# Substitutions in an antibody Fv modelled against a DUF2750 protein

The target is a DUF2750 domain-containing protein from Bacteroidota, and the sequence used may be just one domain of it. Its binding site is mostly helical and rich in lysines, with acidic and hydrophobic side chains among them.

Target sequence: MNLKEKENIIKLEPFKRYQYFIKKIADFEELWTIVNENGDYAISEVDDHSLISFWTAEEFILSNLDKGWENYRPLKICLEDLENELFKIIASENYLVNVFPINGKSGFVVSLEEFRRDLNEELDKIQ

Starting Fv: VH: QVQLKESGPGLVAPSQSLSITCTVSGFSLTDTSSNWIRQPPGKGLEWLGMIYSKGKTNYNSALKSRLSITKDNSKSQVFLKMNSLQTDDTARYYCARGSIRFIGSGGLEYWGQGTLVTVSA VL: DIQMTQTTSSLSASLGDRVTISCRASHDIENWLNWYQQKPDGTLKLLIYYAEFLDSGVPSRFSGSGSGTDYSLTISNLEQEDVATYFCQQGENKPLTFGGGTKLEIK

Computed backbone of the complex, before any changes:
Amino acid sequence: MNLKEKENIIKLEPFKRYQYFIKKIADFEELWTIVNENGDYAISEVDDHSLISFWTAEEFILSNLDKGWENYRPLKICLEDLENELFKIIASENYLVNVFPINGKSGFVVSLEEFRRDLNEELDKIQ
Amino acid sequence: QVQLKESGPGLVAPSQSLSITCTVSGFSLTDTSSNWIRQPPGKGLEWLGMIYSKGKTNYNSALKSRLSITKDNSKSQVFLKMNSLQTDDTARYYCARGSIRFIGSGGLEYWGQGTLVTVSA
Amino acid sequence: DIQMTQTTSSLSASLGDRVTISCRASHDIENWLNWYQQKPDGTLKLLIYYAEFLDSGVPSRFSGSGSGTDYSLTISNLEQEDVATYFCQQGENKPLTFGGGTKLEIK
């Protein structure tokens, strides 16, 4: 990833990183999450909510993993698998989506419905 | 060294089709979007459309029925085709690379020199 | 479509001056605003992206500011090489749209 792109993105507020995330994954058709050694998705528990976290690039994961995630690894997900498989898991488990957490700080948290709406709107602009 | 160069026909008769080729070097067409912009003599800039890194397209709705943008990644070429030309399609046509410094910004980081297309009876 | 307006079409200033070029969007574009320089020979160069970030190699005397619908490009210590037409362009939504341009001349 371009160094200047990385520098610009880490300075953004969470909602701005979310907007960038949506545009980036709609264009490049890939995103990243973290999994344990067995391939199970890493799920954060915050209050009464279970969160799955997403990033645009591996570099943001490797430099931002907090304590407690030492045994987790980055996993690239193509957009097709997100839409056809992972959305079903998120819905059935009632997860929220935590977009682009960095530097020990929370990302922008959205419901699956909000996430799908925003992604579909961006994809419609692409045709 | 990033470079883009447009190659077009120069002069085209009304009602005919325009084909312009943008040849790029110093980057891969899969790194970001490729865009087409035109500028009529003495006037402003009009975005025509783009082709995304994965090959999907987006066209300016005002011109969509007449435009086709394609590319060949292996040849480092982007193609613009425009049908049913009229005299007000006379312009300098540019290809430009989308910014990789901020993907999604809509910024056009590198431009070709542009090629003049004159539509005259 | 989002319309971009540069109400000043032509601007004349002296060497060393500080000039400000304004750009207004018809809708909130949330800082998805870019600035370009077009030299008299037609050569185009990106100056500013995302309202405030300088592109590589752009002199620090150029700066961008604004939010919402109102944006500005500022050139400090105006130099002869700054003779050009300056365009704003929004990247919030398609079609990408440009302002009408502001031609800068040195008197």
């Amino acid at each position: 990833m371009n160094l200047k792109e990385k520098e610009n993105i880490i300075k953004l507020e969470p909602f701005k990183r979310y907007q960038y995330f949506i545009k980036k994954i709609a264009d490049f058709e890939e995103l990243w999450t973290i999994v344990n050694e067995n391939g199970d998705y890493a799920i954060s528990e915050v209050d009464d909510h279970s969160l799955i976290s997403f990033w645009t690039a591996e570099e943001f994961i490797l430099s931002n993993l907090d304590k407690g995630w030492e045994n987790y690894r980055p996993l690239k997900i193509c957009l097709e698998d997100l839409e056809n498989e992972l959305f079903k898991i998120i819905a059935s488990e009632n997860y929220l989506v935590n977009v682009f957490p960095i530097n020990g700080k929370s990302g922008f948290v959205v419901s699956l419905e909000e996430f799908r709406r925003d992604l579909n709107e961006e994809l419609d602009k692409i045709q | 060294q990033v470079q883009l160069k447009e190659s077009g026909p120069g002069l085209v008769a009304p009602s005919q089709s325009l084909s312009i080729t943008c040849t790029v070097s110093g980057f891969s067409l899969t790194d970001t979007s490729s865009n087409w912009i035109r500028q009529p003599p003495g006037k402003g800039l009009e975005w025509l459309g783009m082709i995304y890194s994965k090959g999907k397209t987006n066209y300016n709705s005002a011109l969509k029925s007449r435009l086709s943008i394609t590319k060949d990644n292996s040849k480092s070429q982007v193609f613009l085709k425009m049908n049913s030309l009229q005299t007000d399609d006379t312009a300098r046509y540019y290809c430009a690379r989308g910014s990789i410094r901020f993907i999604g910004s809509g910024g056009l980081e590198y431009w070709g020199q542009g090629t003049l297309v004159t539509v005259s009876a | 479509d989002i319309q971009m307006t540069q109400t000043t079409s032509s601007l004349s200033a002296s060497l060393g001056d500080r000039v400000t070029i304004s750009c207004r969007a018809s809708h909130d574009i949330e800082n998805w605003l870019n600035w370009y320089q077009q030299k008299p020979d037609g050569t185009l160069k990106l100056l500013i992206y995302y309202a405030e970030f300088l592109d590589s190699g752009v002199p620090s005397r150029f700066s961008g500011s604004g939010s919402g619908t109102d944006y500005s490009l500022t050139i400090s210590n105006l130099e002869q090489e700054d003779v050009a037409t300056y365009f704003c362009q929004q990247g919030e939504n398609k079609p990408l749209t440009f302002g009408g341009g502001t031609k800068l001349e040195i008197k």

Numbering is sequential along each chain, not an antibody scheme. Binder residues are marked VH or VL, and all others belong to the target. All structures and substitution effects described here came from computational prediction, not measurement.

In the starting model, CDR-H3 lay against Lys4, Asn8, Ile9, Leu12, Tyr20, Lys24 and Phe28. CDR-H2 covered Asp27 to Glu29 and reached Lys125 and Ile126, while VL met Asn8, Leu12, Lys16, Gln19 and Lys23.

## VH D31I

VH Asp31, in CDR-H1, only grazed Phe28. The isoleucine mutant ranked worse than the starting design and could not be placed reliably on the target. Losing a carboxylate may be unfavorable near so many lysines, but the contacts did not establish a cause.

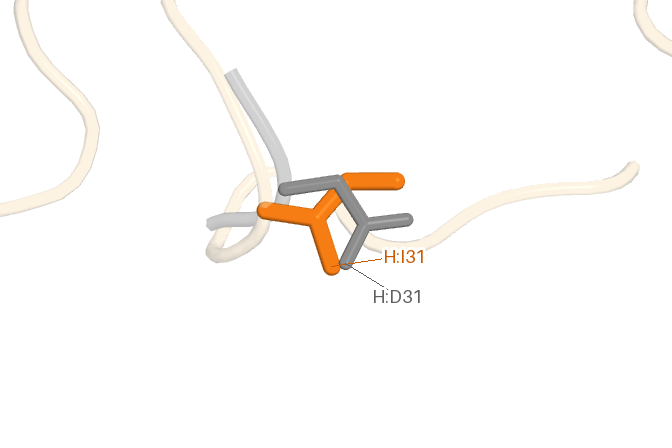
VH D31I, with no target residue near enough to draw; close-ups show old side chains in gray, new ones in orange and target residues in blue. Here and below, any dashes link polar atoms that lie close in one sampled model; only those that persist from model to model count as bonds in the text.

## VH I103V

VH Ile103, in CDR-H3, rested against Lys24 and Phe28. Shortening it to valine was predicted to destabilize the complex, and the binding geometry became uncertain. Valine may have given up some hydrophobic contact while offering nothing in return.

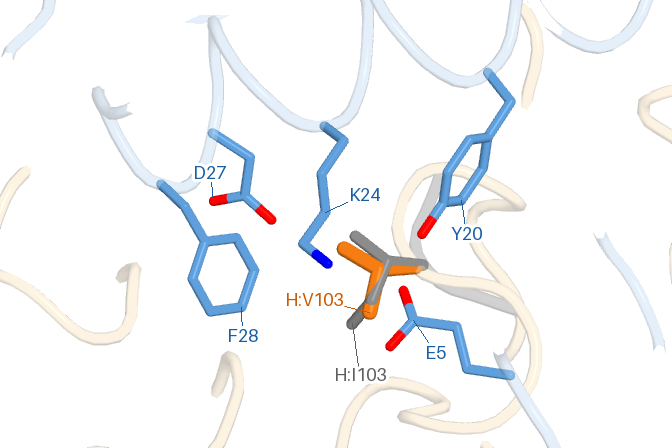
VH I103V with Glu5, Tyr20, Lys24, Asp27 and Phe28.

## VH G104K

The next CDR-H3 residue, VH Gly104, made marginal contact with Lys23. With lysine there, predicted affinity was far lower. No dependable model emerged, though a long, positive side chain could plausibly crowd the interface and repel Lys23.

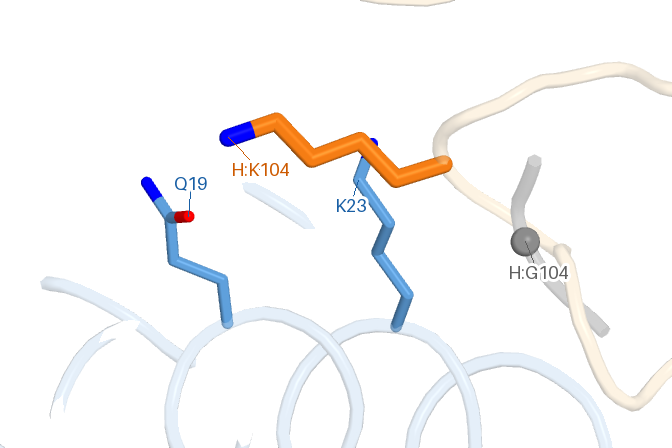
VH G104K overlaid on the earlier design's pose, with Gln19 and Lys23.

## VH I100R

VH Ile100, also in CDR-H3, brushed Asn2 and Glu5. The arginine mutant was a much poorer predicted binder, with no well-defined position on the target. Although Glu5 offered a possible partner, the added length or positive charge may have been hard to accommodate.

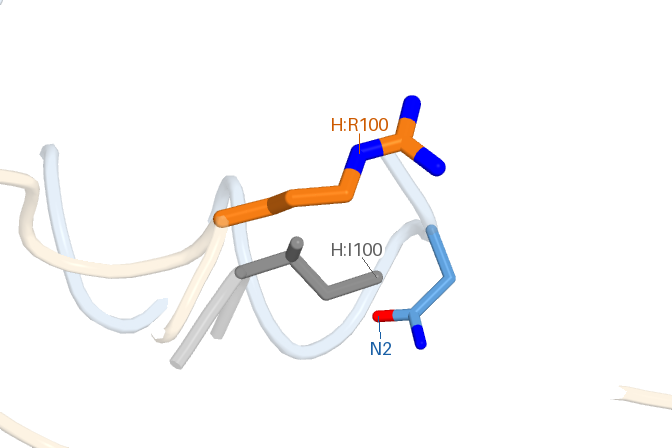
VH I100R beside Asn2.

## VH S53R

VH Ser53, in CDR-H2, hydrogen-bonded to Asp27. Replacing it with arginine was expected to reduce affinity sharply, and left the pose unresolved. Arginine can pair with aspartate, but it probably could not do so in a space suited to a short hydroxyl side chain.

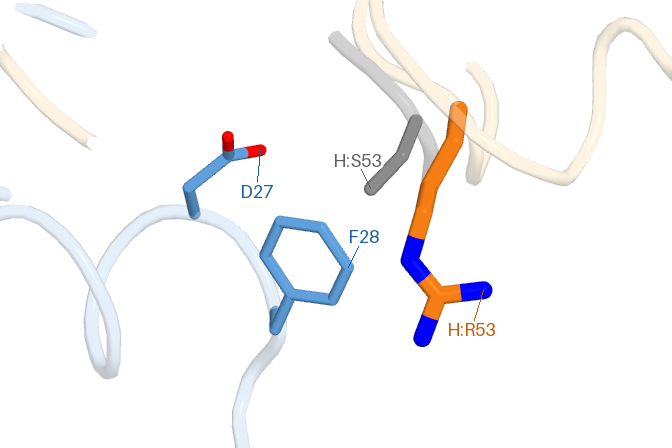
VH S53R superimposed on the earlier design's pose, with Asp27 and Phe28.

## VH I100W and VL F53Y

This mutant combined tryptophan at VH Ile100, lightly touching Asn2 and Glu5, with tyrosine at VL Phe53, a CDR-L2 residue lying against Asn8. It ranked far worse and gave no trustworthy complex. The bulky indole may have crowded the target's N-terminus, but the added tyrosine hydroxyl could not be ruled out as a cause.

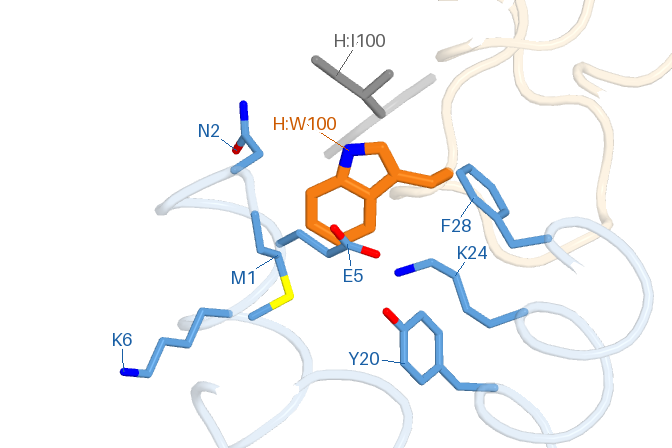
VH I100W overlaid on the earlier design's pose, with Met1, Asn2, Glu5, Lys6, Tyr20, Lys24 and Phe28.

## VH T57V and VH Y59D

In CDR-H2, VH Thr57 skimmed Ile126 and Gln127, and VH Tyr59 just reached Gln127. Changing them to valine and aspartate lowered predicted affinity. The resulting model was unreliable, and such faint original contacts did not explain the loss or show which substitution mattered.

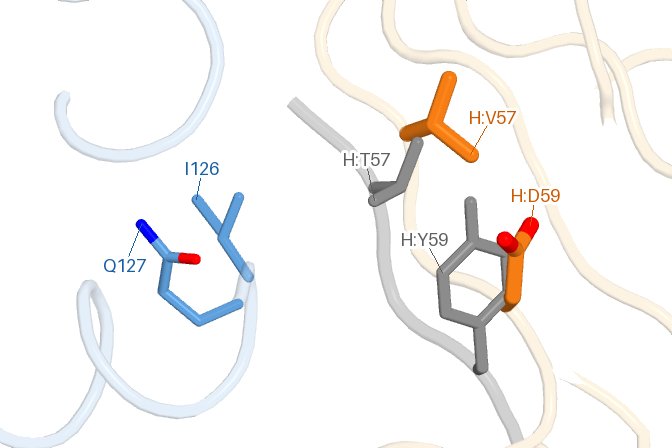
VH T57V and VH Y59D near Ile126 and Gln127.

## VH Y59W

Here VH Tyr59, at the fringe of the interface by Gln127, became tryptophan with no other change. The mutant was a poorer predicted binder, and its placement was uncertain. The contacts offered no clear reason, and the starting design remained the running best.

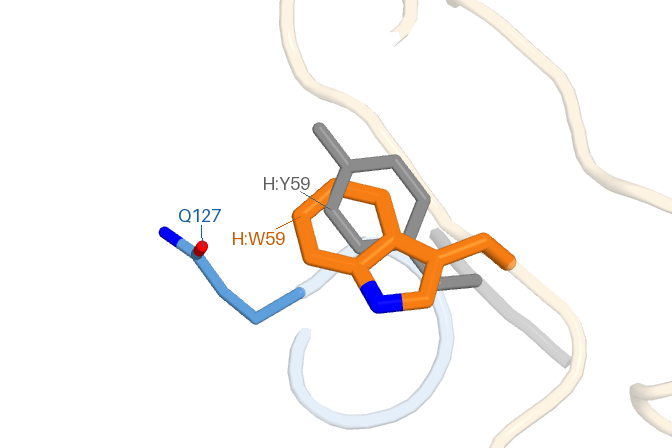
VH Y59W beside Gln127.

## VH R101A

VH Arg101, in CDR-H3, lay against Lys4 and hydrogen-bonded to Asn8 through its backbone. Trimming it to alanine was predicted to stabilize the complex, and this mutant became the running best.

Alanine kept both interactions, and VH Thr57 gained a backbone-to-backbone hydrogen bond with Gln127. The long side chain thus seemed dispensable, and removing its positive charge may have relieved repulsion from Lys4.

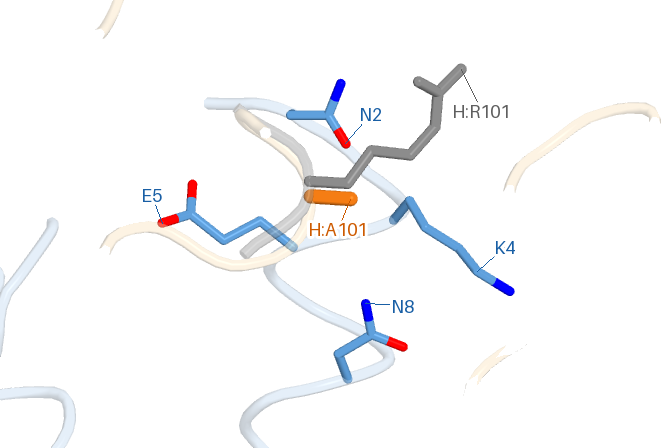
VH R101A with Asn2, Lys4, Glu5 and Asn8.

## VH G104R

On the R101A background, VH Gly104, still only just in contact with Lys23, was changed to arginine. The mutant ranked far below the running best and had no credible pose. Like the lysine mutant, it suggested that a long cationic side chain fits badly next to Lys23.

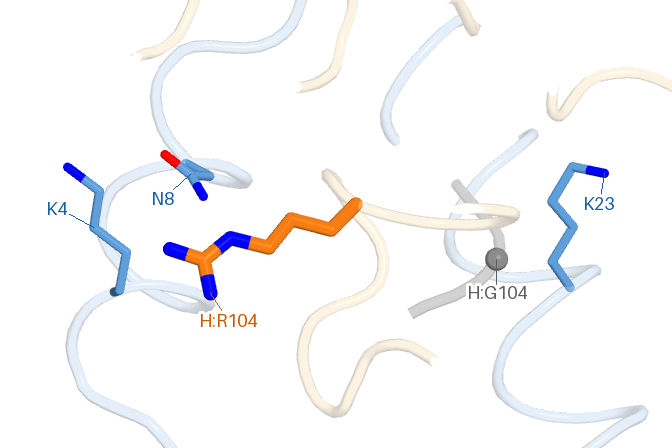
VH G104R laid over the earlier design's pose, with Lys4, Asn8 and Lys23.

## VH I103P

VH Ile103, nestled against Lys24 and Phe28, was next replaced by proline. The substitution was expected to enhance affinity, so it joined R101A in the running best.

Proline touched Glu5 and Lys24 but no longer Phe28, and the backbone of VL Glu92 gained a hydrogen bond to Lys23. Since valine had ranked worse, smaller size alone was an unlikely explanation. The proline ring may instead have held CDR-H3 in a shape that suited the site.

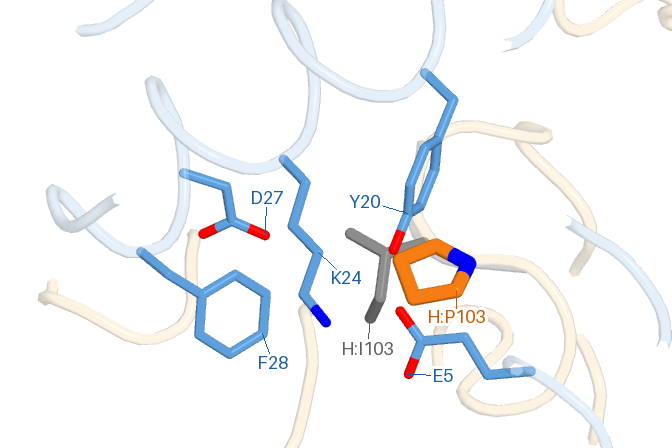
VH I103P with Glu5, Tyr20, Lys24, Asp27 and Phe28.

## VH S53R with R101A and I103P in place

In the running best, VH Ser53 hydrogen-bonded to Asp27 through both backbone and side chain, and rested on Phe28. Arginine here was predicted to destabilize the complex strongly, as it had before, and was not kept.

It retained the Phe28 contact but lost the bonds to Asp27, which probably accounted for the drop. Gains elsewhere did not compensate: VH Asn58 bonded to the Ile126 backbone, VL Phe53 met Leu12, and VL Glu92 formed a salt bridge with Lys23.

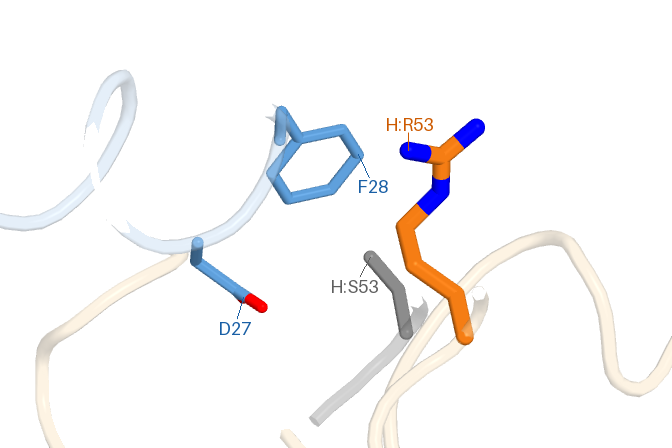
VH S53R with Asp27 and Phe28.

## VH I100Q

VH Ile100, by now sitting against Asn2, was changed to glutamine. Predicted affinity was essentially unchanged, and the running best kept isoleucine. Glutamine made the same contact, suggesting that this position tolerates a neutral, medium-sized side chain, whether polar or not.

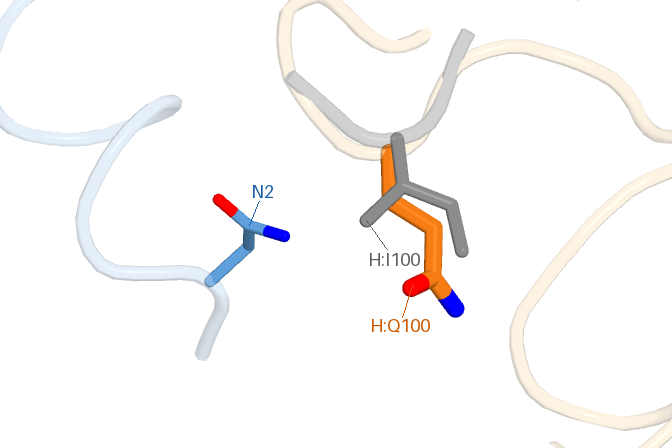
VH I100Q beside Asn2.

## VH G104S and VL E92D

Serine replaced VH Gly104, which grazed Lys23, and aspartate replaced VL Glu92, a CDR-L3 residue whose backbone hydrogen-bonded to that same lysine. The double mutant was a better predicted binder and became the running best.

VH Ser104 lay against Lys23 and Asp27 and hydrogen-bonded to the latter. VL Asp92 kept the backbone bond, pressed against Lys125 and formed salt bridges with Lys23 and Lys125, although it came near the like-charged Glu122. Elsewhere, VH Tyr52 gained a hydrogen bond to Asp27 and VH Pro103 reached Phe28. VH Asn58 switched its bond from the backbone of Lys125 to that of Ile126, while VH Tyr52 and VH Lys56 lost contact with Ile126.

Both short side chains appeared to find complementary polar partners, but neither substitution was tested alone, so their contributions could not be separated.

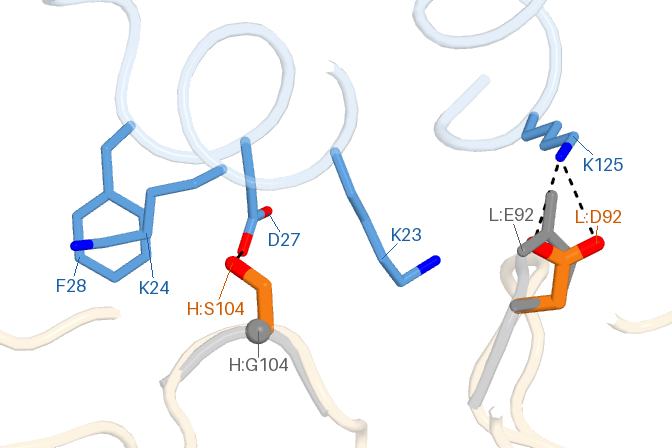
VL E92D and VH G104S, with the old binder laid onto the new pose, among Lys23, Lys24, Asp27, Phe28 and Lys125.

## The resulting design

The best design overall carried VH R101A, I103P and G104S together with VL E92D. It ranked far better than the starting Fv, and its interface was predicted with confidence.

Final Fv: VH: QVQLKESGPGLVAPSQSLSITCTVSGFSLTDTSSNWIRQPPGKGLEWLGMIYSKGKTNYNSALKSRLSITKDNSKSQVFLKMNSLQTDDTARYYCARGSIAFPSSGGLEYWGQGTLVTVSA VL: DIQMTQTTSSLSASLGDRVTISCRASHDIENWLNWYQQKPDGTLKLLIYYAEFLDSGVPSRFSGSGSGTDYSLTISNLEQEDVATYFCQQGDNKPLTFGGGTKLEIK

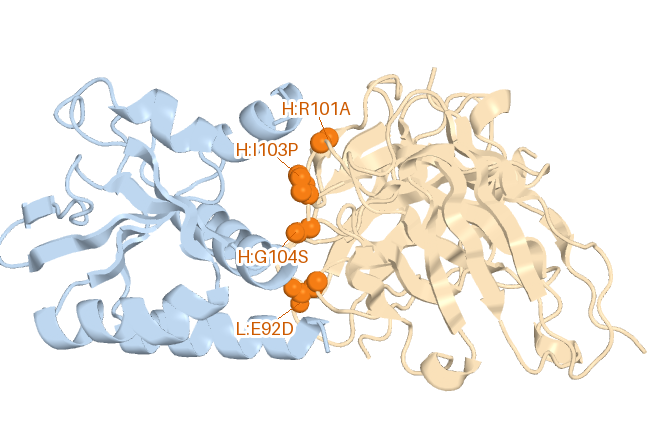
The whole final complex, with the target in pale blue, the Fv in pale orange and side chains that differ from the start as orange spheres.

## What the predictions favor at this site

The predictions favored a CDR-H3 with compact residues around an aromatic one. VH Phe102 covered Ile9 and Tyr20, flanked by alanine at VH 101, whose backbone bonded to Asn8, and proline at VH 103, against Glu5, Lys24 and Phe28. Serine at VH 104 and aspartate at VL 92 were favored as a pair, the hydroxyl meeting Asp27 and the carboxylate meeting Lys23 and Lys125. Serine was also preferred to arginine at VH 53, while VH 100 accepted isoleucine or glutamine.

Other modelled contacts were never varied on their own. VL Trp32, Tyr49, Tyr50 and Phe53 provided aromatic cover for Asn8, Lys11, Leu12, Tyr20 and Lys23. VH Tyr52 bonded to Asp27, VH Lys56 paired with Glu29, and VH Asn58 and VL Lys94 bonded to the backbone near the target's C-terminus.

The clearest thing to avoid was a long, positive side chain at VH 53, 100, 101 or 104. The predictions also disfavored isoleucine at VH 31, tryptophan at VH 59 and valine at VH 103.